The target is a bacterial glyoxalase/bleomycin resistance protein/dioxygenase.

Target sequence: MAEVTKSSFVIAVPDLQKSSAFYRDVLGFTIHSISDPGWLFYRSGDCTIMAGECRDAIPPSQLGDHSYFAYLQVADVDAFYESVRAAGTKICKTIRDEPWQMREFGLVTADGHRIMFGTSIATNG

Starting minibinder sequence: MTEEERREVERQADEELVILERYKAEGDREALDRSFDDFFAYLKDNFADPGVYLVAYEKLADVRN

Predicted complex (target, then binder):
């Protein structure tokens, strides 16, 4: 049986320039182009996001309490949380320790999408 | 995108990677960027599903670093 060998994310955004600026300036991603101006790739570590411009997309805010599209692990979630908060980013889940051994928070991007960021909590063996 | 299309794009991206790596080794940045852009233009013109961009990009992204 075939199994998943790699994962990446594909998102639709209403304003590609606004979206890419948020990922670059607030989340620290690098922005990579291809020869199709309707698409950009956002990269950070092993994470690749392919963003396509769709001006007619229904804003996720109109879908109520919608899903996070990704859980991204970072080395220091406290520092990351303080940085994105200082930039004025909307926080939809305040940072805290969870029973599943993660310290995590959730944010809302400039596109209205939700991302969870977390760091694994070391346990005493 | 069909599984046949995915395999064909993967095969073509592997071939393109060889070309791009050669340009990179030669230090010919202009040829590298032109070939990369031409490949994605080809994908745009020949496939309807933008998922082909992701398939190709996953193989080729680091060559432009």
């Amino acid at each position: 049986m075939a199994e998943v060998t790699k994962s990446s994310f594909v998102i639709a955004v209403p304003d590609l320039q606004k979206s890419s600026a948020f990922y670059r300036d607030v989340l620290g991603f690098t922005i990579h182009s291809i020869s199709d101006p309707g698409w950009l790739f956002y990269r950070s570590g092993d994470c690749t996001i392919m963003a396509g411009e769709c001006r007619d997309a229904i804003p996720p805010s109109q879908l109520g309490d919608h899903s996070y599209f990704a859980y991204l692990q970072v080395a220091d979630v406290d520092a990351f949380y303080e940085s994105v908060r200082a930039a004025g980013t909307k926080i939809c889940k305040t940072i805290r320790d969870e029973p599943w051994q993660m310290r995590e928070f959730g944010l809302v991007t400039a596109d209205g999408h939700r991302i969870m960021f977390g760091t694994s909590i070391a346990t005493n063996g | 995108m069909t599984e046949e299309e995915r395999r064909e794009v993967e095969r073509q991206a592997d071939e393109e990677l060889v070309i791009l790596e050669r340009y990179k080794a030669e230090g010919d940045r202009e040829a590298l960027d032109r070939s990369f852009d031409d490949f994605f233009a080809y994908l745009k013109d020949n496939f309807a599903d933008p998922g082909v961009y992701l398939v190709a990009y996953e193989k080729l992204a680091d060559v432009r670093n």

All structures and outcomes here are computational predictions, evaluated where the two proteins meet, and none is measured.

## Trial 1

Problem: Binder residues F40 and K44, on helix 2, rest against the target's I34 and D36 respectively. What does F40→T + K44→H do?

Solution: Computed binding goes down sharply, and the binder cannot be placed reliably. Threonine may be too small to cover the hydrophobic I34, though either mutation could be responsible. The starting design remains the current lead.

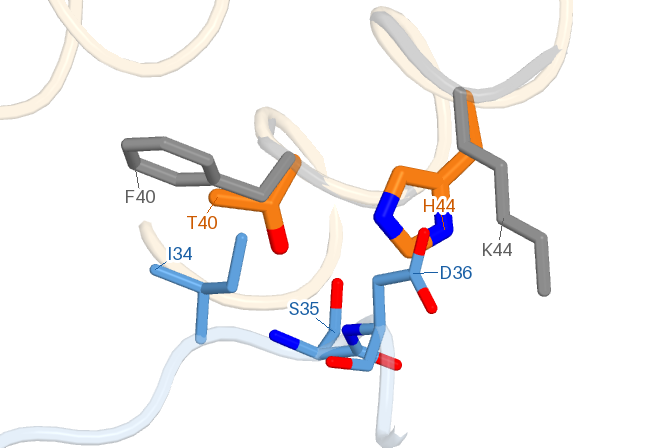
F40→T + K44→H overlaid on the starting pose, with old side chains in gray, new ones in orange and target I34, S35 and D36 in blue. The close-ups each come from a single predicted structure, whose polar contacts are dashed; only those that persist from model to model count as bonds in the text.

## Trial 2

Problem: On binder helix 3, Y57 lies against the target's strand residues H32, F41 and R43. How does Y57→L fare?

Solution: Computed binding falls a long way, with no trustworthy model of the complex. Leucine is hydrophobic, but probably lacks the reach and flat face that let a ring span these side chains.

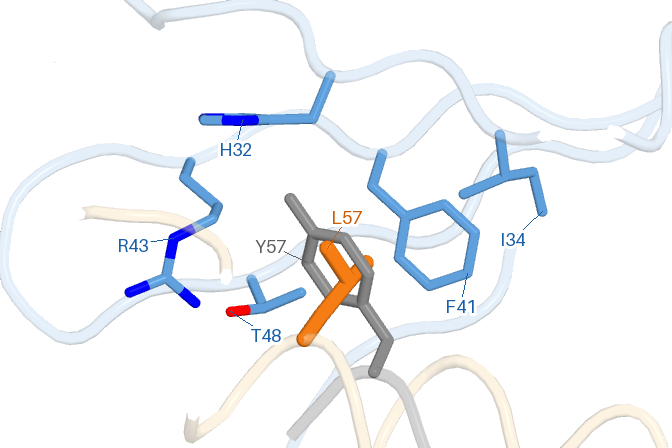
Y57→L beside target H32, F41 and R43.

## Trial 3

Problem: The binder's K44 meets target D36, and its L54, on helix 3, touches target S8 and M50. What follows from K44→E + L54→F?

Solution: The pair sends computed binding far down and leaves the binder's position uncertain. Glutamate could repel the acidic D36, and phenylalanine could crowd the space that leucine fills.

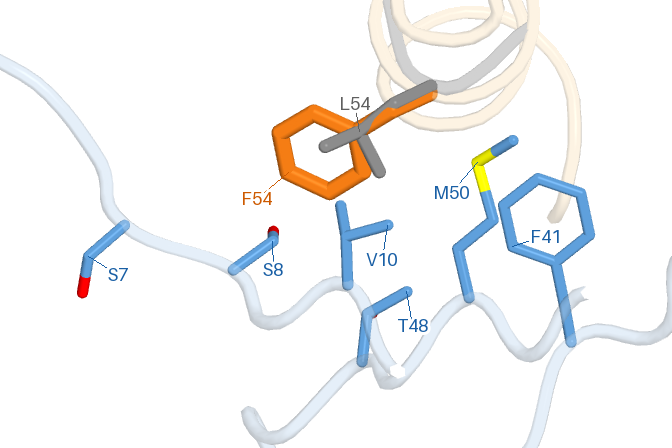
L54→F overlaid on the starting pose, near target S8, F41 and M50.

## Trial 4

Problem: Binder Y53, on helix 3, touches target I34, W39 and M50 and hydrogen-bonds to target D36, which binder K44 also contacts. What happens with K44→E + Y53→F?

Solution: Computed binding drops steeply, and no dependable complex emerges. Both mutations plausibly disfavor D36, one by bringing a like charge close and the other by removing its hydroxyl partner.

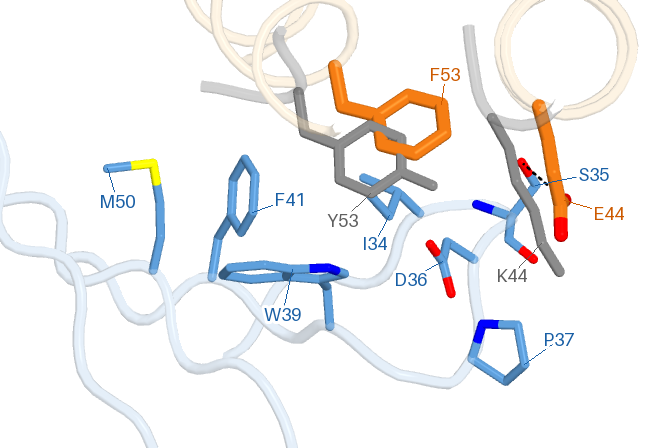
K44→E + Y53→F with target I34, D36, W39 and M50.

## Trial 5

Problem: Binder L54 touches target S8 and M50, while binder E58 forms a salt bridge with target K6 and a hydrogen bond to S8. What is the effect of L54→F + E58→D?

Solution: Computed binding goes down. The new contacts cannot be read reliably, but the ring may be too bulky, or aspartate, one carbon shorter than glutamate, may miss its partners.

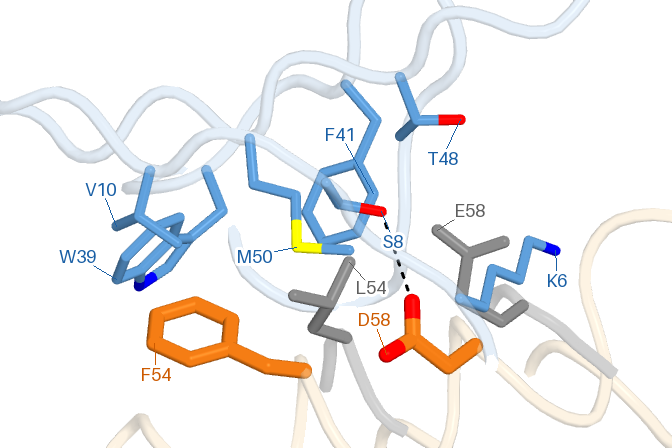
L54→F + E58→D near target K6, S8 and M50.

## Trial 6

Problem: Binder D37 contacts target S35, hydrogen-bonding through its own backbone, and binder D62 forms a salt bridge with target R43. How does D37→T + D62→E compare?

Solution: There is a large fall in computed binding, and the placement is unresolved. Branched threonine tends to suit helices poorly, but this trial alone cannot separate the two mutations.

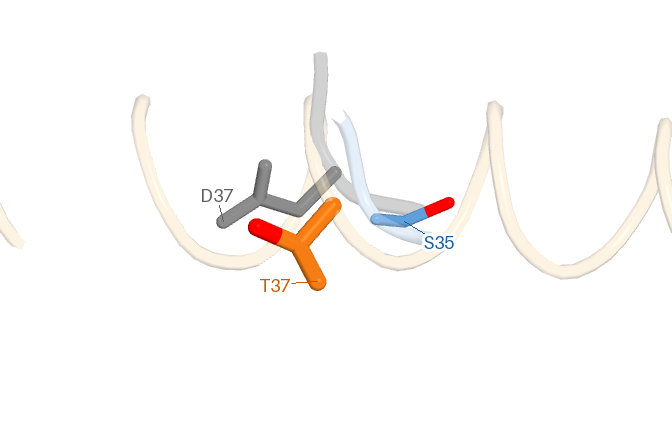
D37→T beside target S35.

## Trial 7

Problem: Binder F36 leans on target I34, and binder E58 reaches target K6 and S8. What comes of F36→A + E58→D?

Solution: Computed binding goes far down, without a credible bound arrangement. Alanine would leave I34 less covered, and the shorter acid may add to the cost.

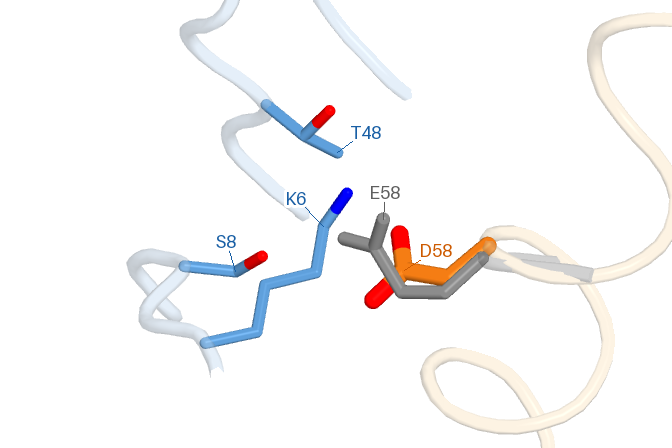
E58→D overlaid on the starting pose, near target K6, S8 and T48.

## Trial 8

Problem: What if the same binder residues, facing target I34 and target K6 and S8 respectively, instead undergo F36→Y + E58→D?

Solution: Again computed binding drops heavily and the complex is uncertain. Keeping a ring at position 36 brings no rescue, which casts suspicion on the shared E58→D, although the added hydroxyl could also hurt.

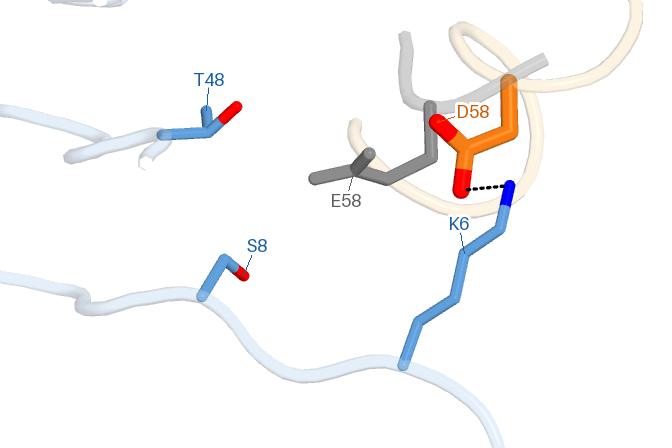
E58→D with target K6, S8 and T48.

## Trial 9

Problem: Binder D62, late in helix 3, pairs with target R43. What does D62→E do alone?

Solution: Computed binding holds about level, so the current lead keeps D62. The salt bridge survives, binder Y57 gains a hydrogen bond to target H32, and binder D37 no longer nestles against target S35. The flexible arginine apparently accepts either acid, pointing to D37→T as the main liability in trial 6.

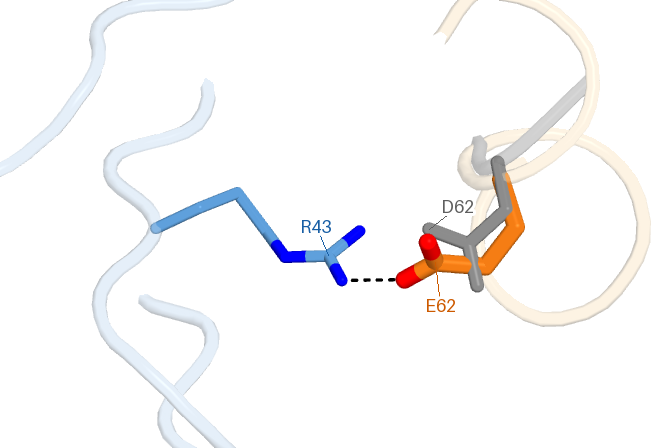
D62→E beside target R43.

## Trial 10

Problem: Binder Y53 sits among target I34, D36, W39 and M50, and binder Y57 against target H32, F41 and R43. How does Y53→W + Y57→H turn out?

Solution: This takes computed binding down, with no clear docking position. Ring size may matter, since tryptophan needs more room than tyrosine and histidine covers less surface.

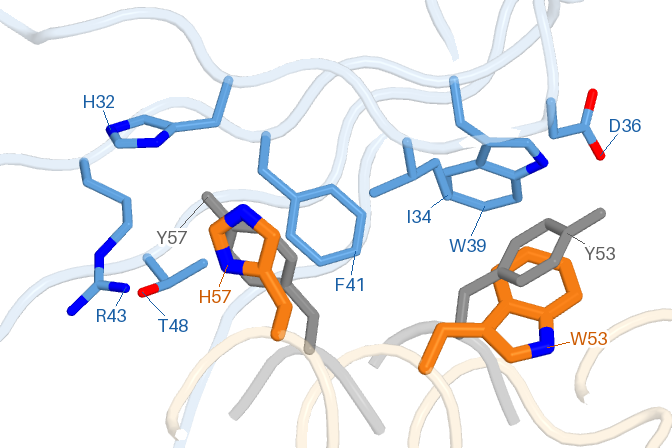
Y53→W + Y57→H among target H32, I34, D36, W39 and F41.

## Trial 11

Problem: Binder P50 touches target W39, as does binder Y53, which also hydrogen-bonds to target D36. What results from P50→M + Y53→I?

Solution: Computed binding goes down by a wide margin, and the modelled complex is unreliable. Isoleucine cannot supply that hydrogen bond, and losing the rigid proline may alter how helix 3 meets W39.

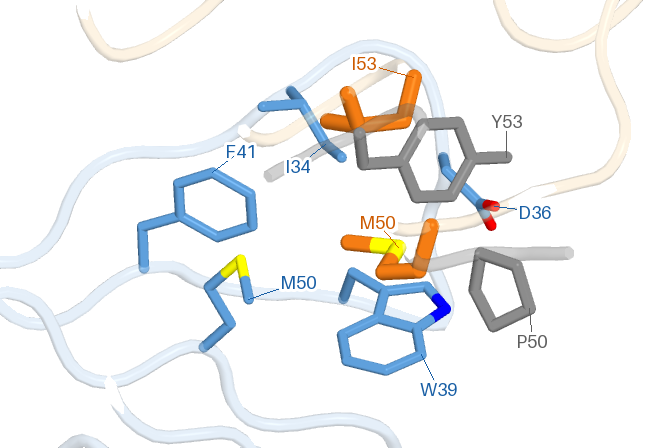
P50→M + Y53→I near target I34, D36 and W39.

## Trial 12

Problem: Binder D37 adjoins target S35, while binder G51, on helix 3, has no consistent target contact. What does D37→Q + G51→M bring?

Solution: Computed binding goes up greatly, and this variant becomes the current lead. Q37 keeps its backbone bond, adds hydrogen bonds to the backbone of target S33 and S35 and to the S35 side chain, and touches target I34. M51 reaches target V10. Elsewhere, binder Y53 gains target F41 and binder Y57 hydrogen-bonds to target H32, while Y57 leaves target R43 and binder A41 loses its bond to S35.

Glutamine's long amide can both donate and accept hydrogen bonds, which probably suits the exposed loop, while methionine supplies hydrophobic surface that glycine lacks. Their separate shares are unknown.

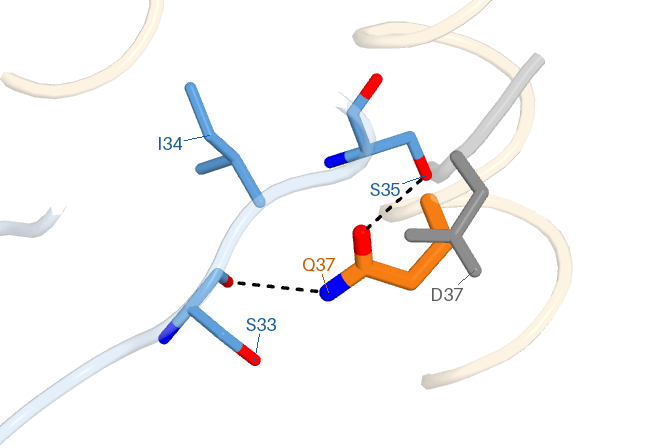
D37→Q alongside target S33, I34 and S35.

## Trial 13

Problem: In the current lead, binder K44 still lies against target D36. What happens with K44→R?

Solution: Computed binding is essentially unchanged, and K44 stays. Arginine keeps the D36 contact and adds a hydrogen bond to the backbone of target S35 without evident benefit. Either long, positive side chain seems adequate.

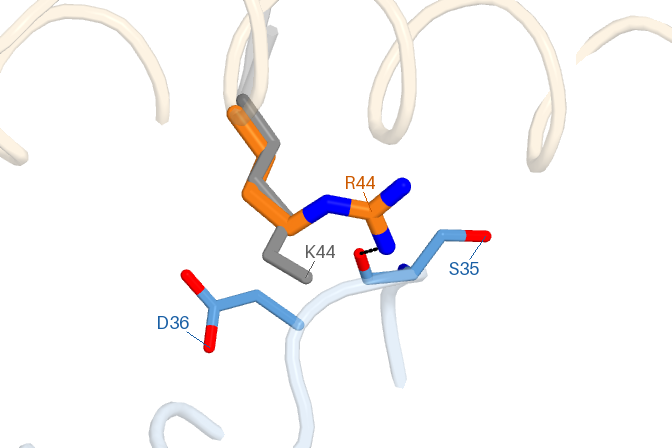
K44→R beside target S35 and D36.

## Trial 14

Problem: Binder P50 rests on target W39, and binder E58 engages target K6 and S8. How does P50→I + E58→D fare?

Solution: Computed binding falls sharply, leaving the binding geometry in doubt. Every variant so far with E58→D has lost ground, which suggests that reach matters, but that mutation has not appeared alone.

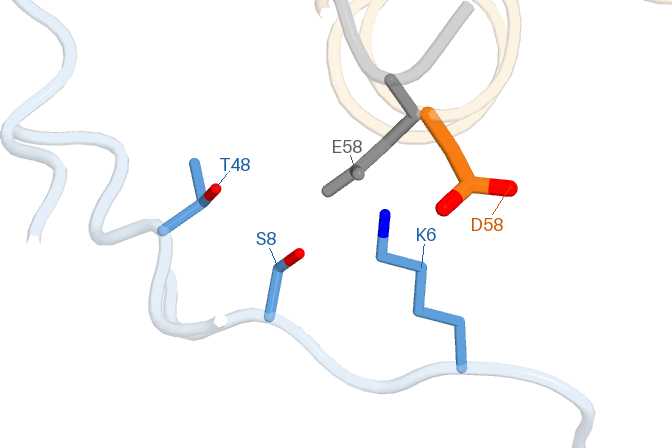
E58→D facing target K6, S8 and T48.

## Trial 15

Problem: At the binder's C-terminus, R64 only grazes target H32 and S33, and N65 has no lasting partner. What is the effect of R64→S + N65→Q?

Solution: Computed binding goes up, and both mutations enter the current lead. S64 makes no regular contact, but Q65 hydrogen-bonds to H32. Binder M51 also gains target M50, while binder E58 loses its salt bridge to target K6. Glutamine's extra length may help, as may shedding a loosely engaged arginine.

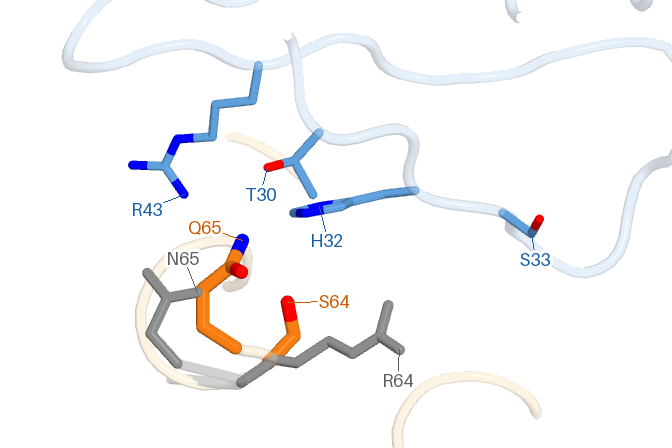
R64→S + N65→Q near target H32, S33 and R43.

## Trial 16

Problem: Binder F40 covers target I34. What does F40→S do?

Solution: A steep drop in computed binding follows, with no convincing placement. As the only mutation, it implicates position 40 directly and agrees with the threonine variant in trial 1: a small polar residue probably cannot replace the ring over I34.

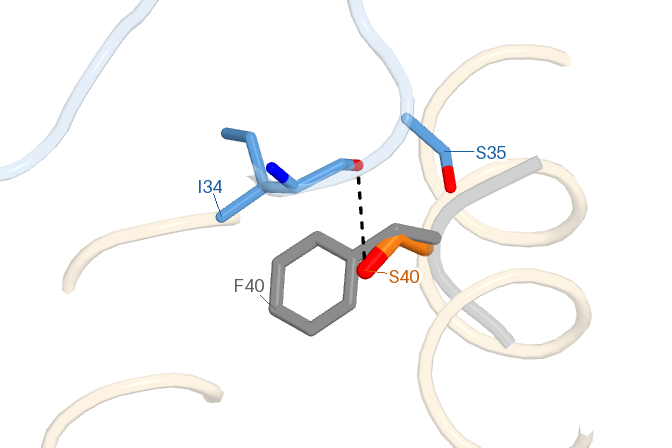
F40→S beside target I34 and S35.

## Trial 17

Problem: Binder Q37 hydrogen-bonds to target S33 and S35, and binder P50 touches target W39. What comes of Q37→F + P50→I?

Solution: Computed binding goes far down, and the interface cannot be modelled with confidence. Phenylalanine cannot reproduce the amide's hydrogen bonds, though replacing proline may also contribute.

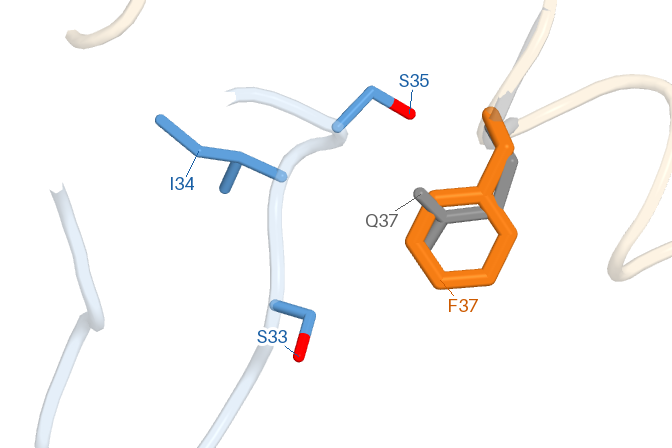
Q37→F with target S33, I34 and S35.

## Trial 18

Problem: Binder Y53 contacts target I34, D36, W39, F41 and M50. Binder Y57 hydrogen-bonds to target H32 and touches target F41 and T48. How does Y53→R + Y57→F compare?

Solution: Computed binding goes down a great deal. R53 keeps I34 and forms a salt bridge with D36, but gives up W39, F41 and M50. F57 retains its neighbors and adds target R43, yet lacks the hydrogen bond. Binder L54 and E58 gain F41 and T48 respectively, while binder F36 loses I34. The new charge pair apparently cannot repay the lost packing and hydroxyl bonds.

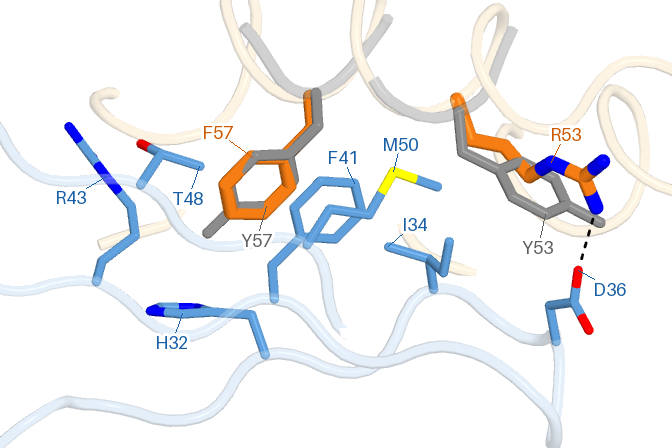
Y53→R + Y57→F among target H32, I34, D36, F41 and R43.

## Trial 19

Problem: Binder S64, at the end of helix 3, has no persistent contact with the target. What happens with S64→L?

Solution: Computed binding goes up, making this the current lead. L64 settles against target H32, and the salt bridge between binder E58 and target K6 returns. Leucine likely offers the histidine ring a nonpolar surface, and may also steady the helix end.

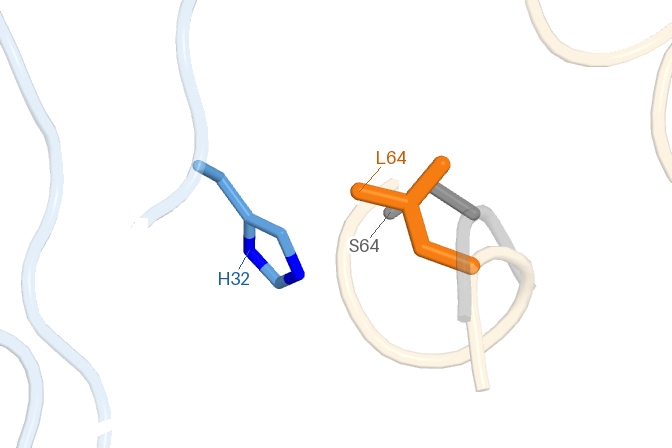
S64→L beside target H32.

## What the predictions favor

The best design overall carries D37→Q + G51→M + R64→L + N65→Q, and its computed binding is far above that of the start.

Final sequence: MTEEERREVERQADEELVILERYKAEGDREALDRSFQDFFAYLKDNFADPMVYLVAYEKLADVLQ

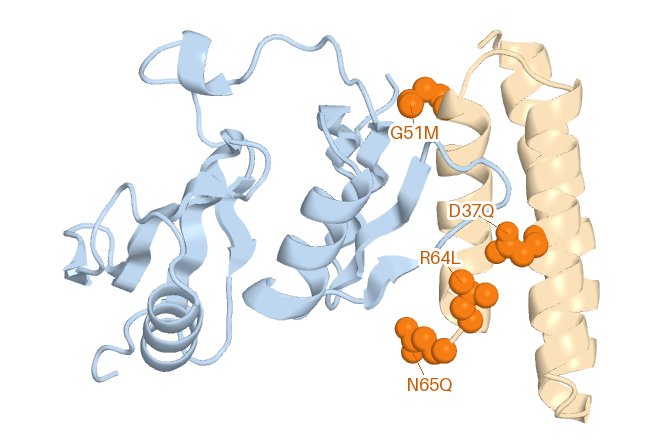
The final complex, with the target in pale blue, the binder in pale orange and side chains that differ from the start as orange spheres.

On binder helix 2, the predictions favor side chains that grip the target's S33 to D36 loop: phenylalanines at 36 and 40 around I34, a hydrogen-bonding glutamine at 37, and lysine or arginine at 44 beside D36.

On helix 3, they favor tyrosines at 53 and 57, whose rings cover the target's strands while their hydroxyls bond to target D36 and H32. Binder P50, M51, L54 and L64 add nonpolar contact with target W39, V10, S8 and H32 respectively. Acids answer the target's positive charges, with glutamate at 58 for K6 and either acid at 62 for R43.

The clearest things to avoid, each predicted to be costly alone, are a small polar residue at binder position 40 and leucine in place of the ring at 57. Paired mutations argue less firmly against an acid at 44, a ring at 54, a shorter acid at 58, threonine or phenylalanine at 37, and replacing F36, P50 or Y53.